The target is a thermonuclease family protein, a relative of staphylococcal nuclease. Its binding site combines strands and loops rich in aromatic and aliphatic side chains, with charged residues alongside.

Target sequence: MKKFLAAVLLAIPALVFAQKAPQGVTYDAKIVRVNDGDTVVIAAPFLPAPLKPELAVRIYGVDTPEKGFRAQCPSEDQRGQAATAFTKNAVASTQKHQVIIYGWDKFGGRILGDMILNGVSLRSELIKNGFAREYYGEAKQSWCN

Starting design, a 76-residue minibinder: DLEEQLQMLQILLQLAQQQQKNGNPFKPFAKPGGSDDDDDDDDDPPKFSPQDMREFIEYLQKQIEKLRRELKLQQQ

Co-folded model of the target and the binder:
């Protein structure tokens, strides 16, 4: 009984097309640190003073749990810590790091983009492993259980 | 690599100029309010105003010219 599923998928191809990450240009990047599961800091020595020679890369189109004092409950904090650990391990276990730049989130400090780790999208890995939810402006779901 | 840094800076400038004129096309897809700040105090730096964005764009333009001169000297 799979025929109806194919027809339904054809009726919503725009959702998949419209919400997938935009195509961007990929650059080699040096990762300086991981701030949390969806934010990685790269070296940007080309930025002029008084700007910091770093750019934070916020992963596009996802929502991740907060950690520490920003978490709204202990389970959100635990999930945020786990997401951070996942991203740290992904960076530490890969050698070729690239950034995709989509735009400025905070001029001079943070871009919206993705990290590509040995050819694998960090955004995709976060979603696949349950550390992030796709987010495109819908009502935000709680991370508290 | 100075040439790659220049290329990145050029796209970052282009994006800033586009966002100055047309707004942020990714704003509907950005994480809503709340905790987009790793810099936890701040509200001091507001989002760039047109004057702040113009000043930021000028910073990038001047830096691009500086790096172009450095690249030219390095190739001599």
């Amino acid at each position: 009984m799979k025929k109806f599923l194919a027809a339904v998928l054809l009726a919503i191809p725009a959702l998949v097309f419209a919400q997938k990450a935009p195509q961007g240009v990929t650059y080699d990047a040096k990762i300086v640190r991981v701030n949390d599961g969806d934010t990685v800091v790269i070296a940007a020595p080309f930025l002029p003073a008084p700007l910091k020679p770093e750019l934070a890369v916020r992963i596009y189109g996802v929502d991740t749990p907060e950690k520490g004092f920003r978490a709204q409950c202990p389970s959100e904090d635990q999930r945020g810590q786990a997401a951070t650990a996942f991203t740290k391990n992904a960076v530490a276990s890969t050698q070729k790091h690239q950034v995709i730049i989509y735009g400025w989130d905070k001029f001079g400090g943070r871009i919206l983009g993705d990290m590509i780790l040995n050819g694998v999208s960090l955004r995709s890995e976060l979603i696949k492993n349950g550390f992030a939810r796709e987010y495109y402006g819908e009502a935000k779901q709680s991370w508290c259980n | 690599d100075l040439e790659e840094q220049l290329q990145m800076l050029q796209i970052l400038l282009q994006l800033a100029q586009q966002q100055q004129k047309n707004g942020n096309p990714f704003k509907p897809f950005a994480k809503p309010g709340g905790s987009d700040d790793d810099d936890d105090d701040d509200d001091d730096p507001p989002k760039f105003s047109p004057q702040d964005m113009r000043e930021f764009i000028e910073y990038l333009q001047k830096q691009i010219e500086k790096l172009r001169r450095e690249l030219k000297l390095q190739q001599q």

The binder has two helices joined by a long, acidic loop. Each step makes swaps in the parent, the best binder so far. All structures and effects come from prediction and interface scoring, and none is confirmed by experiment.

Step 1. What follows from Gln19→Phe/Gln63→Trp, one swap in each helix?

Prediction: The design ranks worse, and the start remains the parent. Gln19 and Gln63 hydrogen-bond to the target backbone at Trp104 and Phe46, respectively. The aromatic replacements keep some nonpolar contact but make neither bond, which plausibly explains the drop.

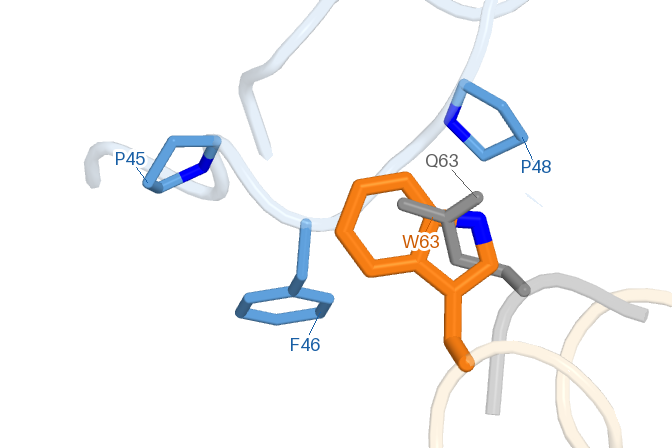
Gln63→Trp beside target Phe46 and Pro48, with the old side chain gray, the new one orange and target residues blue. In every panel, a dashed line is a polar contact in that particular model; the text counts only contacts that most of the models share.

Step 2. How does Gln5→Asn/Met8→Ala/Gln19→Met fare in the first helix?

Prediction: It comes out far behind and is discarded. Asn5 still touches target Phe46, but the small Ala8 no longer reaches target Tyr27, and Met19 lacks the hydrogen bond to target Trp104. Binder Glu4 also loses its bond to the backbone of target Asp28. Any of these losses could contribute.

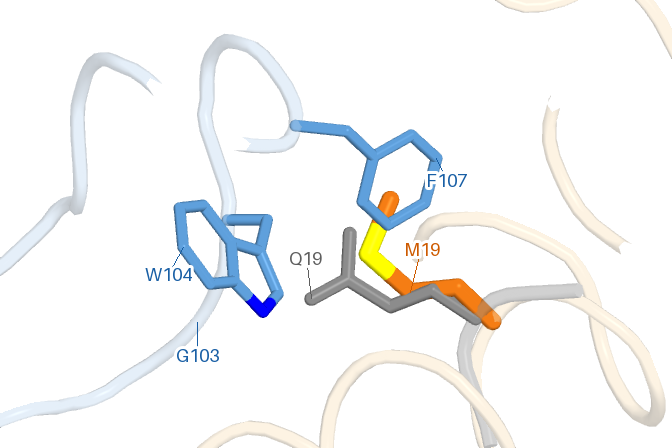
Gln19→Met near target Trp104 and Phe107.

Step 3. What does Gln7→Asp/Tyr59→Leu do?

Prediction: This design ranks better and becomes the parent. In the first helix, Asp7 rests against target Tyr27, which Gln7 only grazes. In the second, Leu59 meets target Pro48 and Leu51, whereas the tyrosine lies on target Pro50. Leucine may fit this nonpolar loop more snugly, though either swap could supply the gain.

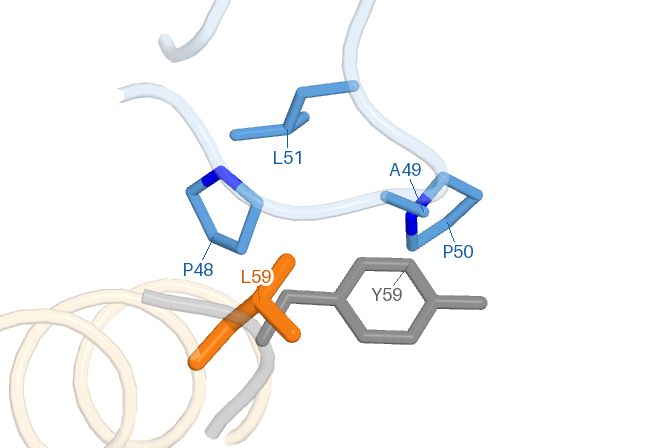
Tyr59→Leu at the target loop from Pro48 to Leu51.

Step 4. Where does Asp7→Asn/Phe26→Lys/Lys31→Leu rank?

Prediction: It ranks about level, so the parent stays. Asn7 draws away from target Tyr27. In the binder loop, position 26 gives up target Pro22, Tyr60 and Tyr102, and position 31 loses salt bridges to target Asp38 and Glu66. These loop contacts appear to count for little.

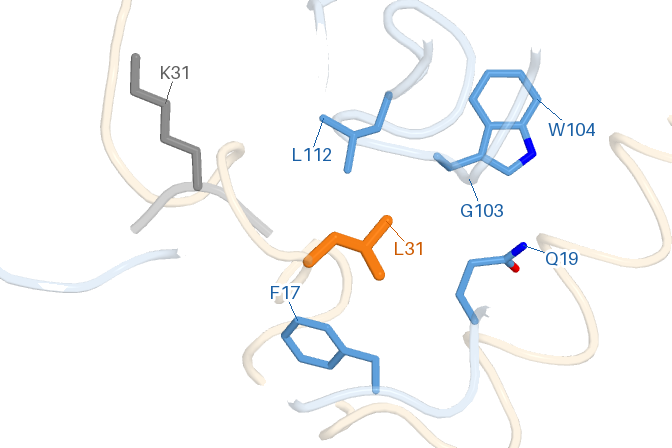
Lys31→Leu, with the old binder laid onto the new pose and target Phe17, Trp104 and Leu112 drawn.

Step 5. How does Met8→Phe/Ile11→Phe/Pro32→Ala compare with the parent?

Prediction: Predicted binding is essentially unchanged, and the swaps are dropped. Phe8 adds target Leu55, Val99 and Ile101 to methionine's partners, and Phe11 covers target Val25, Tyr27 and Ile101, where isoleucine makes scant contact. Ala32 loses target Lys140, and the pose shifts. The broader nonpolar contact brings no net gain.

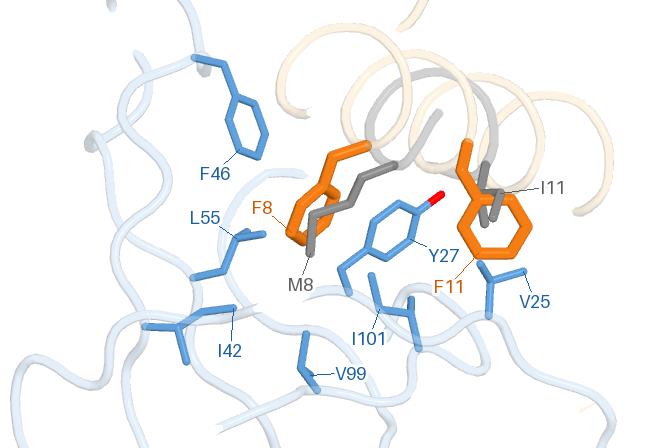
Met8→Phe/Ile11→Phe among target Val25, Tyr27, Phe46 and Ile101.

Step 6. What comes of Glu4→Tyr/Ala16→Phe/Leu60→Val in the helices?

Prediction: The result is a near tie, leaving the parent in place. Tyr4 removes a negative charge beside target Asp28 while keeping the backbone bond there, and Phe16 adds target Trp104. Val60, like leucine, hardly reaches the target. Losses elsewhere, including binder Phe56 from target Phe107, may offset the additions.

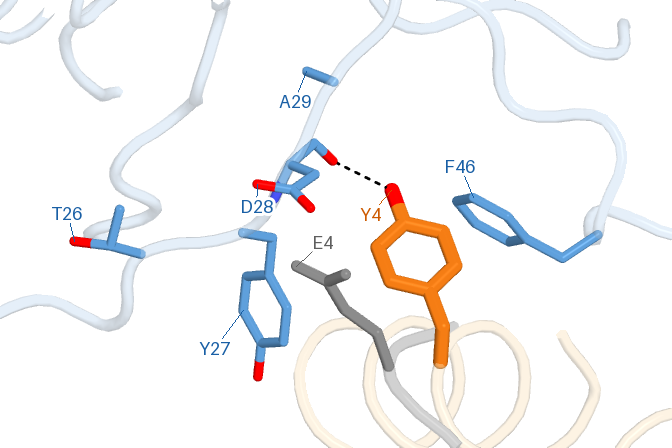
Glu4→Tyr next to target Tyr27, Asp28 and Phe46.

Step 7. What is the effect of Ile11→Met/Leu12→Ala in the first helix?

Prediction: The variant is inferior by the score and is set aside. Position 11 stays at the fringe of target Tyr27. Leu12 sits among target Phe46, Ile101 and Trp104, but alanine retains only Trp104. Its backbone hydrogen bond survives, so lost side-chain contact is the likelier cause.

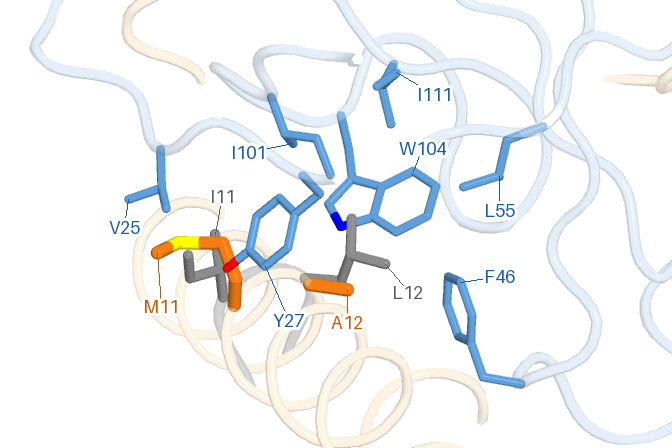
Ile11→Met/Leu12→Ala with target Tyr27, Phe46, Ile101 and Trp104.

Step 8. And Asp7→Tyr/Leu12→Ile?

Prediction: Predicted binding is reduced, and the parent stands. Tyr7 keeps contact with target Tyr27, while Ile12 misses target Ile101. Isoleucine matches leucine in size but branches nearer the backbone, so shape may matter here. Binder Glu4 also loses target Tyr27 and Asp28, which leaves the cause uncertain.

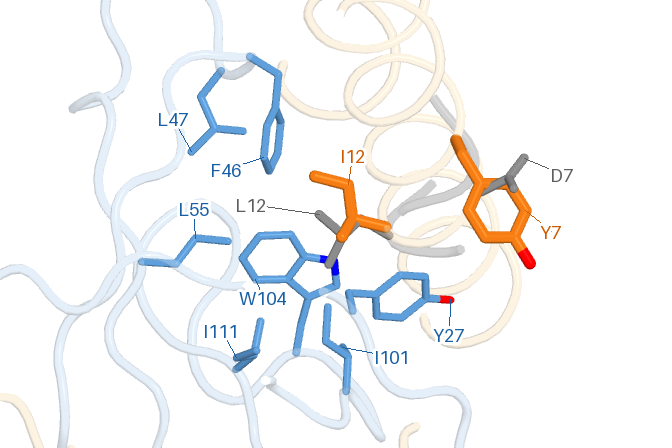
Asp7→Tyr/Leu12→Ile beside target Tyr27, Phe46, Ile101 and Trp104.

Step 9. How does the design respond to Ala16→Leu/Pro28→Ala/Phe29→Ala?

Prediction: Its rank hardly moves, and nothing is carried forward. Leu16 touches target Phe107 as alanine does, and Ala28 keeps the main-chain bond to target Gly137. Ala29 holds target Tyr136 but loses target Ala18, Tyr60 and Gly61, suggesting that this loop ring is dispensable.

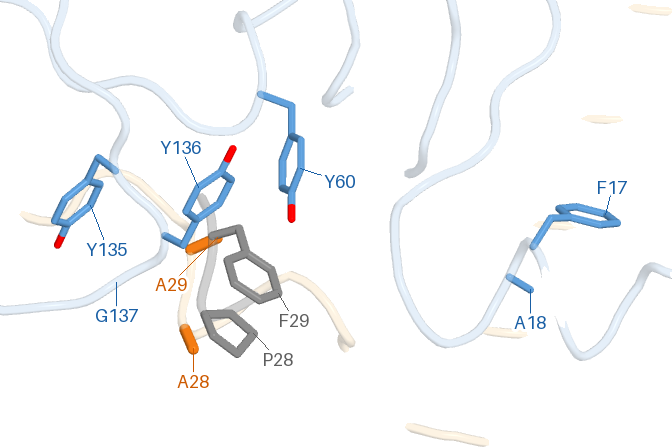
Pro28→Ala/Phe29→Ala near target Tyr60, Tyr136 and Gly137.

Step 10. What happens with Phe29→Ala/Asp37→Gly/Leu60→Met?

Prediction: It scores about the same, and the parent is retained. Ala29 and Gly37 have no lasting partners, so the ring contacts and a salt bridge to target Arg58 vanish, as does a like-charge approach to target Glu66. Met60 gains target Leu47. Either the changes cancel or each matters little.

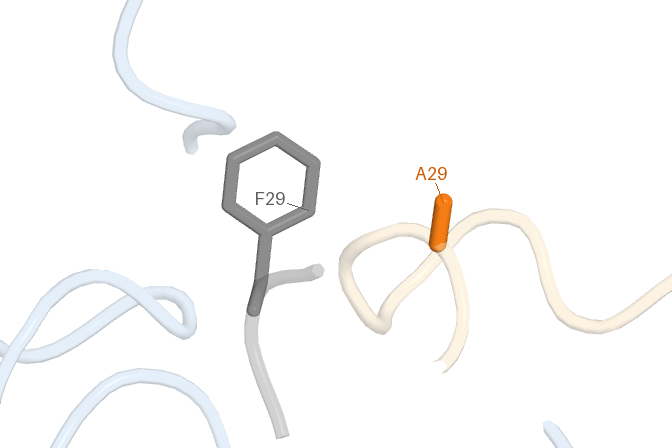
Phe29→Ala, with the old binder laid onto the new pose and no target residue close enough to draw.

Step 11. Where does Phe48→Met/Leu67→Arg leave the design?

Prediction: It draws roughly even and is not adopted. Met48, in the loop, takes over the ring's contact with target Phe107, so another nonpolar side chain seems adequate. Position 67, in the second helix, only brushes target Phe46 with either residue.

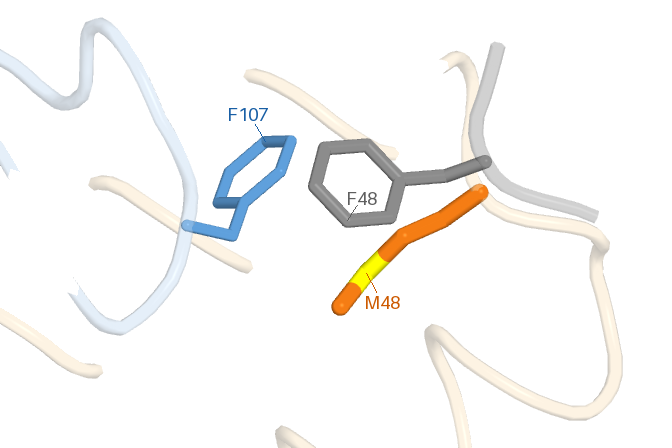
Phe48→Met beside target Phe107.

Step 12. What results from Gln5→Asp/Ile11→Thr/Phe26→Lys?

Prediction: The design comes out ahead and is the new parent. Asp5 stays against target Phe46. Where Ile11 makes only glancing contact, Thr11 meets target Val25 and Tyr27 and hydrogen-bonds to the latter. The pose shifts, and binder Asp7 gains a backbone hydrogen bond to the same tyrosine. Lys26 gives up the phenylalanine's contacts, as in step 4. A closer polar fit around target Tyr27 is a plausible reason, but no swap is tested alone.

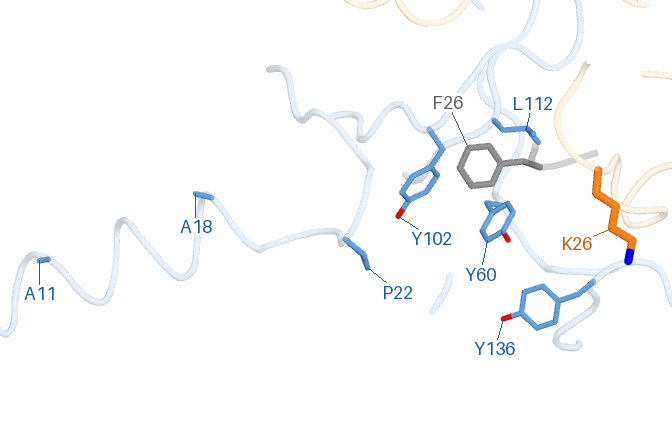
Phe26→Lys with target Pro22, Tyr60 and Tyr102.

Step 13. How does Ala16→Leu/Phe56→Lys perform?

Prediction: Predicted binding is about unchanged, so the parent remains. Leu16 settles against target Trp104. In the second helix, Lys56 loses target Phe107 but keeps target Leu51 and Trp104, probably through its hydrocarbon stem, and bonds to the backbone of target Gly108. Binder Gln19 loses its hydrogen bond to target Trp104 at no evident net cost.

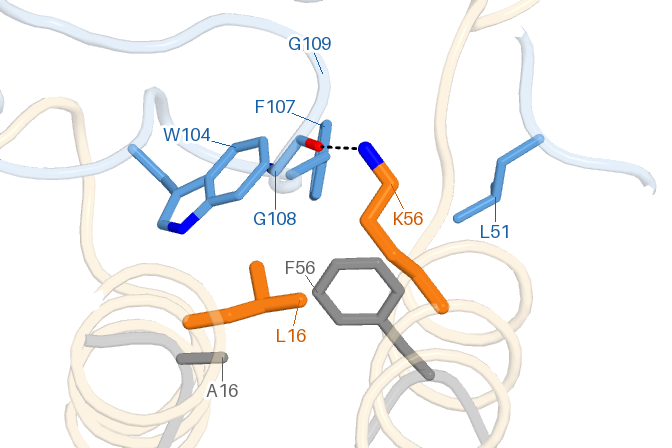
Ala16→Leu/Phe56→Lys among target Leu51, Trp104, Phe107 and Gly108.

Step 14. What about Leu12→Ile/Pro32→Met/Gln63→Leu?

Prediction: It ranks far worse and is rejected. The binder cannot be placed reliably, so no new contacts explain the result. In the parent, Leu12 occupies a nonpolar patch and Gln63 bonds to the backbone of target Phe46, which a leucine side chain cannot do. Pro32 scarcely meets the target, making the other two swaps likelier causes.

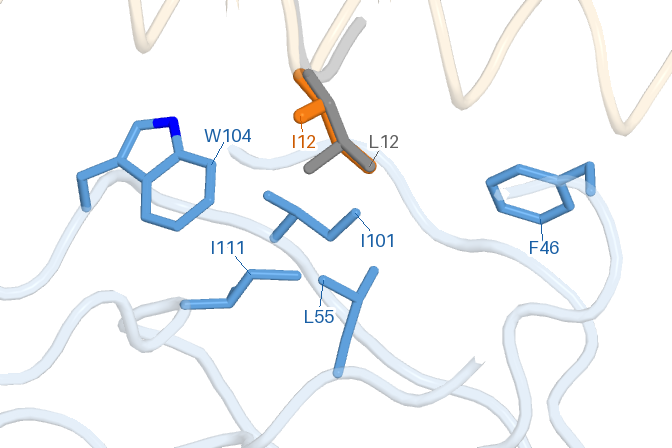
Leu12→Ile with target Phe46, Ile101 and Trp104.

Step 15. How does Asp7→Glu/Phe56→Arg turn out?

Prediction: It falls behind the parent and is dropped. Glu7 keeps only the backbone hydrogen bond to target Tyr27. Arg56 bonds to the backbone of target Gly108 but leaves target Leu51, Trp104 and Phe107. Lysine keeps the first two in step 13, so nonpolar coverage may matter more than charge. Binder Thr11 and Leu12 lose contacts too.

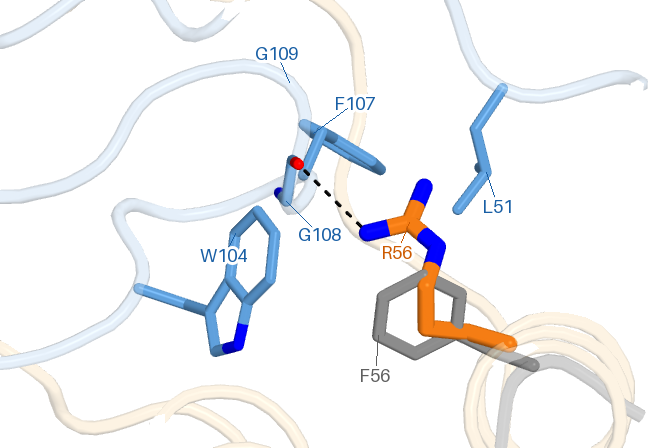
Phe56→Arg near target Leu51, Trp104, Phe107 and Gly108.

Step 16. What does Leu12→Tyr/Gly34→Glu bring?

Prediction: Predicted binding is greatly reduced, and the parent is kept. Loop position 34 has no stable partner before or after, which points toward position 12. Tyr12 trades target Phe46 and Ile101 for target Leu47, Leu55, Gly109 and Ile111. Binder Thr11, Leu15 and Gln19 each lose an interaction, as though the larger ring displaces the helix.

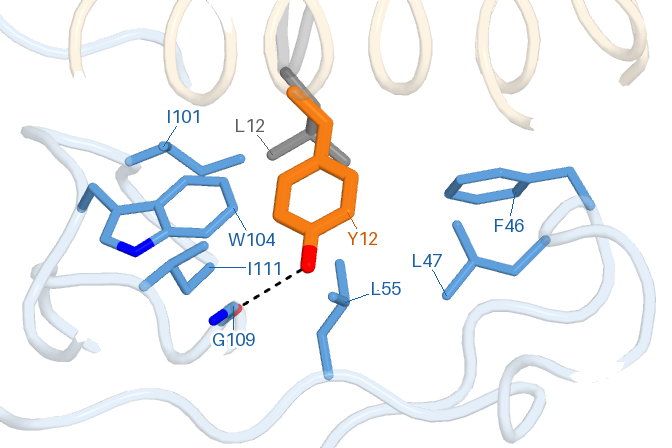
Leu12→Tyr among target Phe46, Leu55, Trp104, Gly109 and Ile111.

Step 17. How does Met8→Phe/Lys31→Arg rank?

Prediction: It is about level and is not taken up. Phe8 adds target Ile42, Leu55 and Val99, but binder Leu12 loses target Phe46, and Arg31 lacks lysine's contact with target Glu66. As in step 5, a ring at position 8 seems tolerated without clear benefit.

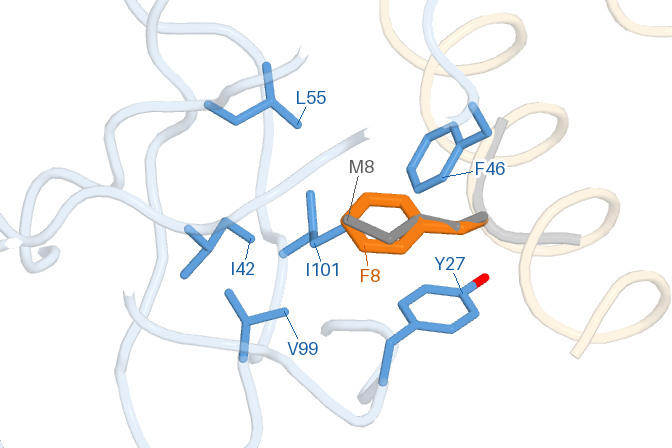
Met8→Phe beside target Tyr27, Ile42, Phe46, Leu55 and Val99.

Step 18. What follows from Pro32→Trp/Asp39→His in the loop?

Prediction: The score changes little, and the parent stays. Pro32 only skims target Glu66, and Trp32 finds no settled partner. His39 gives up a salt bridge to target Arg70, again suggesting that the loop's charge pairs contribute little.

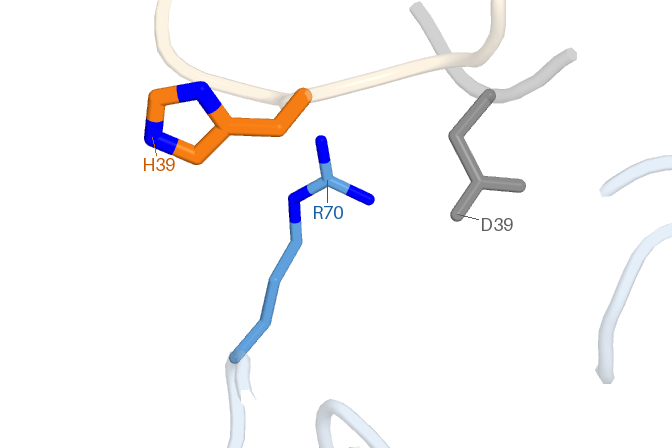
Asp39→His and target Arg70, with the old binder laid onto the new pose.

The best design overall comes from step 12 and carries Gln5→Asp/Gln7→Asp/Ile11→Thr/Phe26→Lys/Tyr59→Leu. It ranks far better than the start, and its interface is predicted with confidence.

Final sequence: DLEEDLDMLQTLLQLAQQQQKNGNPKKPFAKPGGSDDDDDDDDDPPKFSPQDMREFIELLQKQIEKLRRELKLQQQ

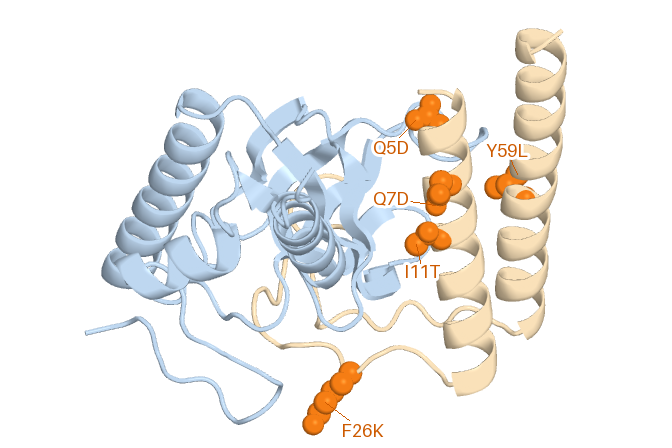
The final complex, with the target pale blue, the binder pale orange and side chains that differ from the start as orange spheres.

The predictions favor a binder whose helices carry the interface. They prefer leucine at binder position 12, against target Phe46, Ile101 and Trp104: every design with alanine, isoleucine or tyrosine there ranks lower, though always alongside other swaps. Position 8 suits a sizeable nonpolar residue, methionine or phenylalanine. Short polar side chains, Asp7 and Thr11, hydrogen-bond to target Tyr27, and each arrives in an improving step.

In the second helix, the favored design sets Leu59 against target Pro48 and Leu51, and Phe56 over target Leu51 and Trp104. Binder Gln19 and Gln63 bond to the target backbone and look worth keeping, since all designs replacing them fall behind. The binder loop tolerates many swaps. The predictions argue against reshaping position 12, trading those glutamines for nonpolar residues, surrendering nonpolar contact at position 56, or adding bulk merely to touch more of the target.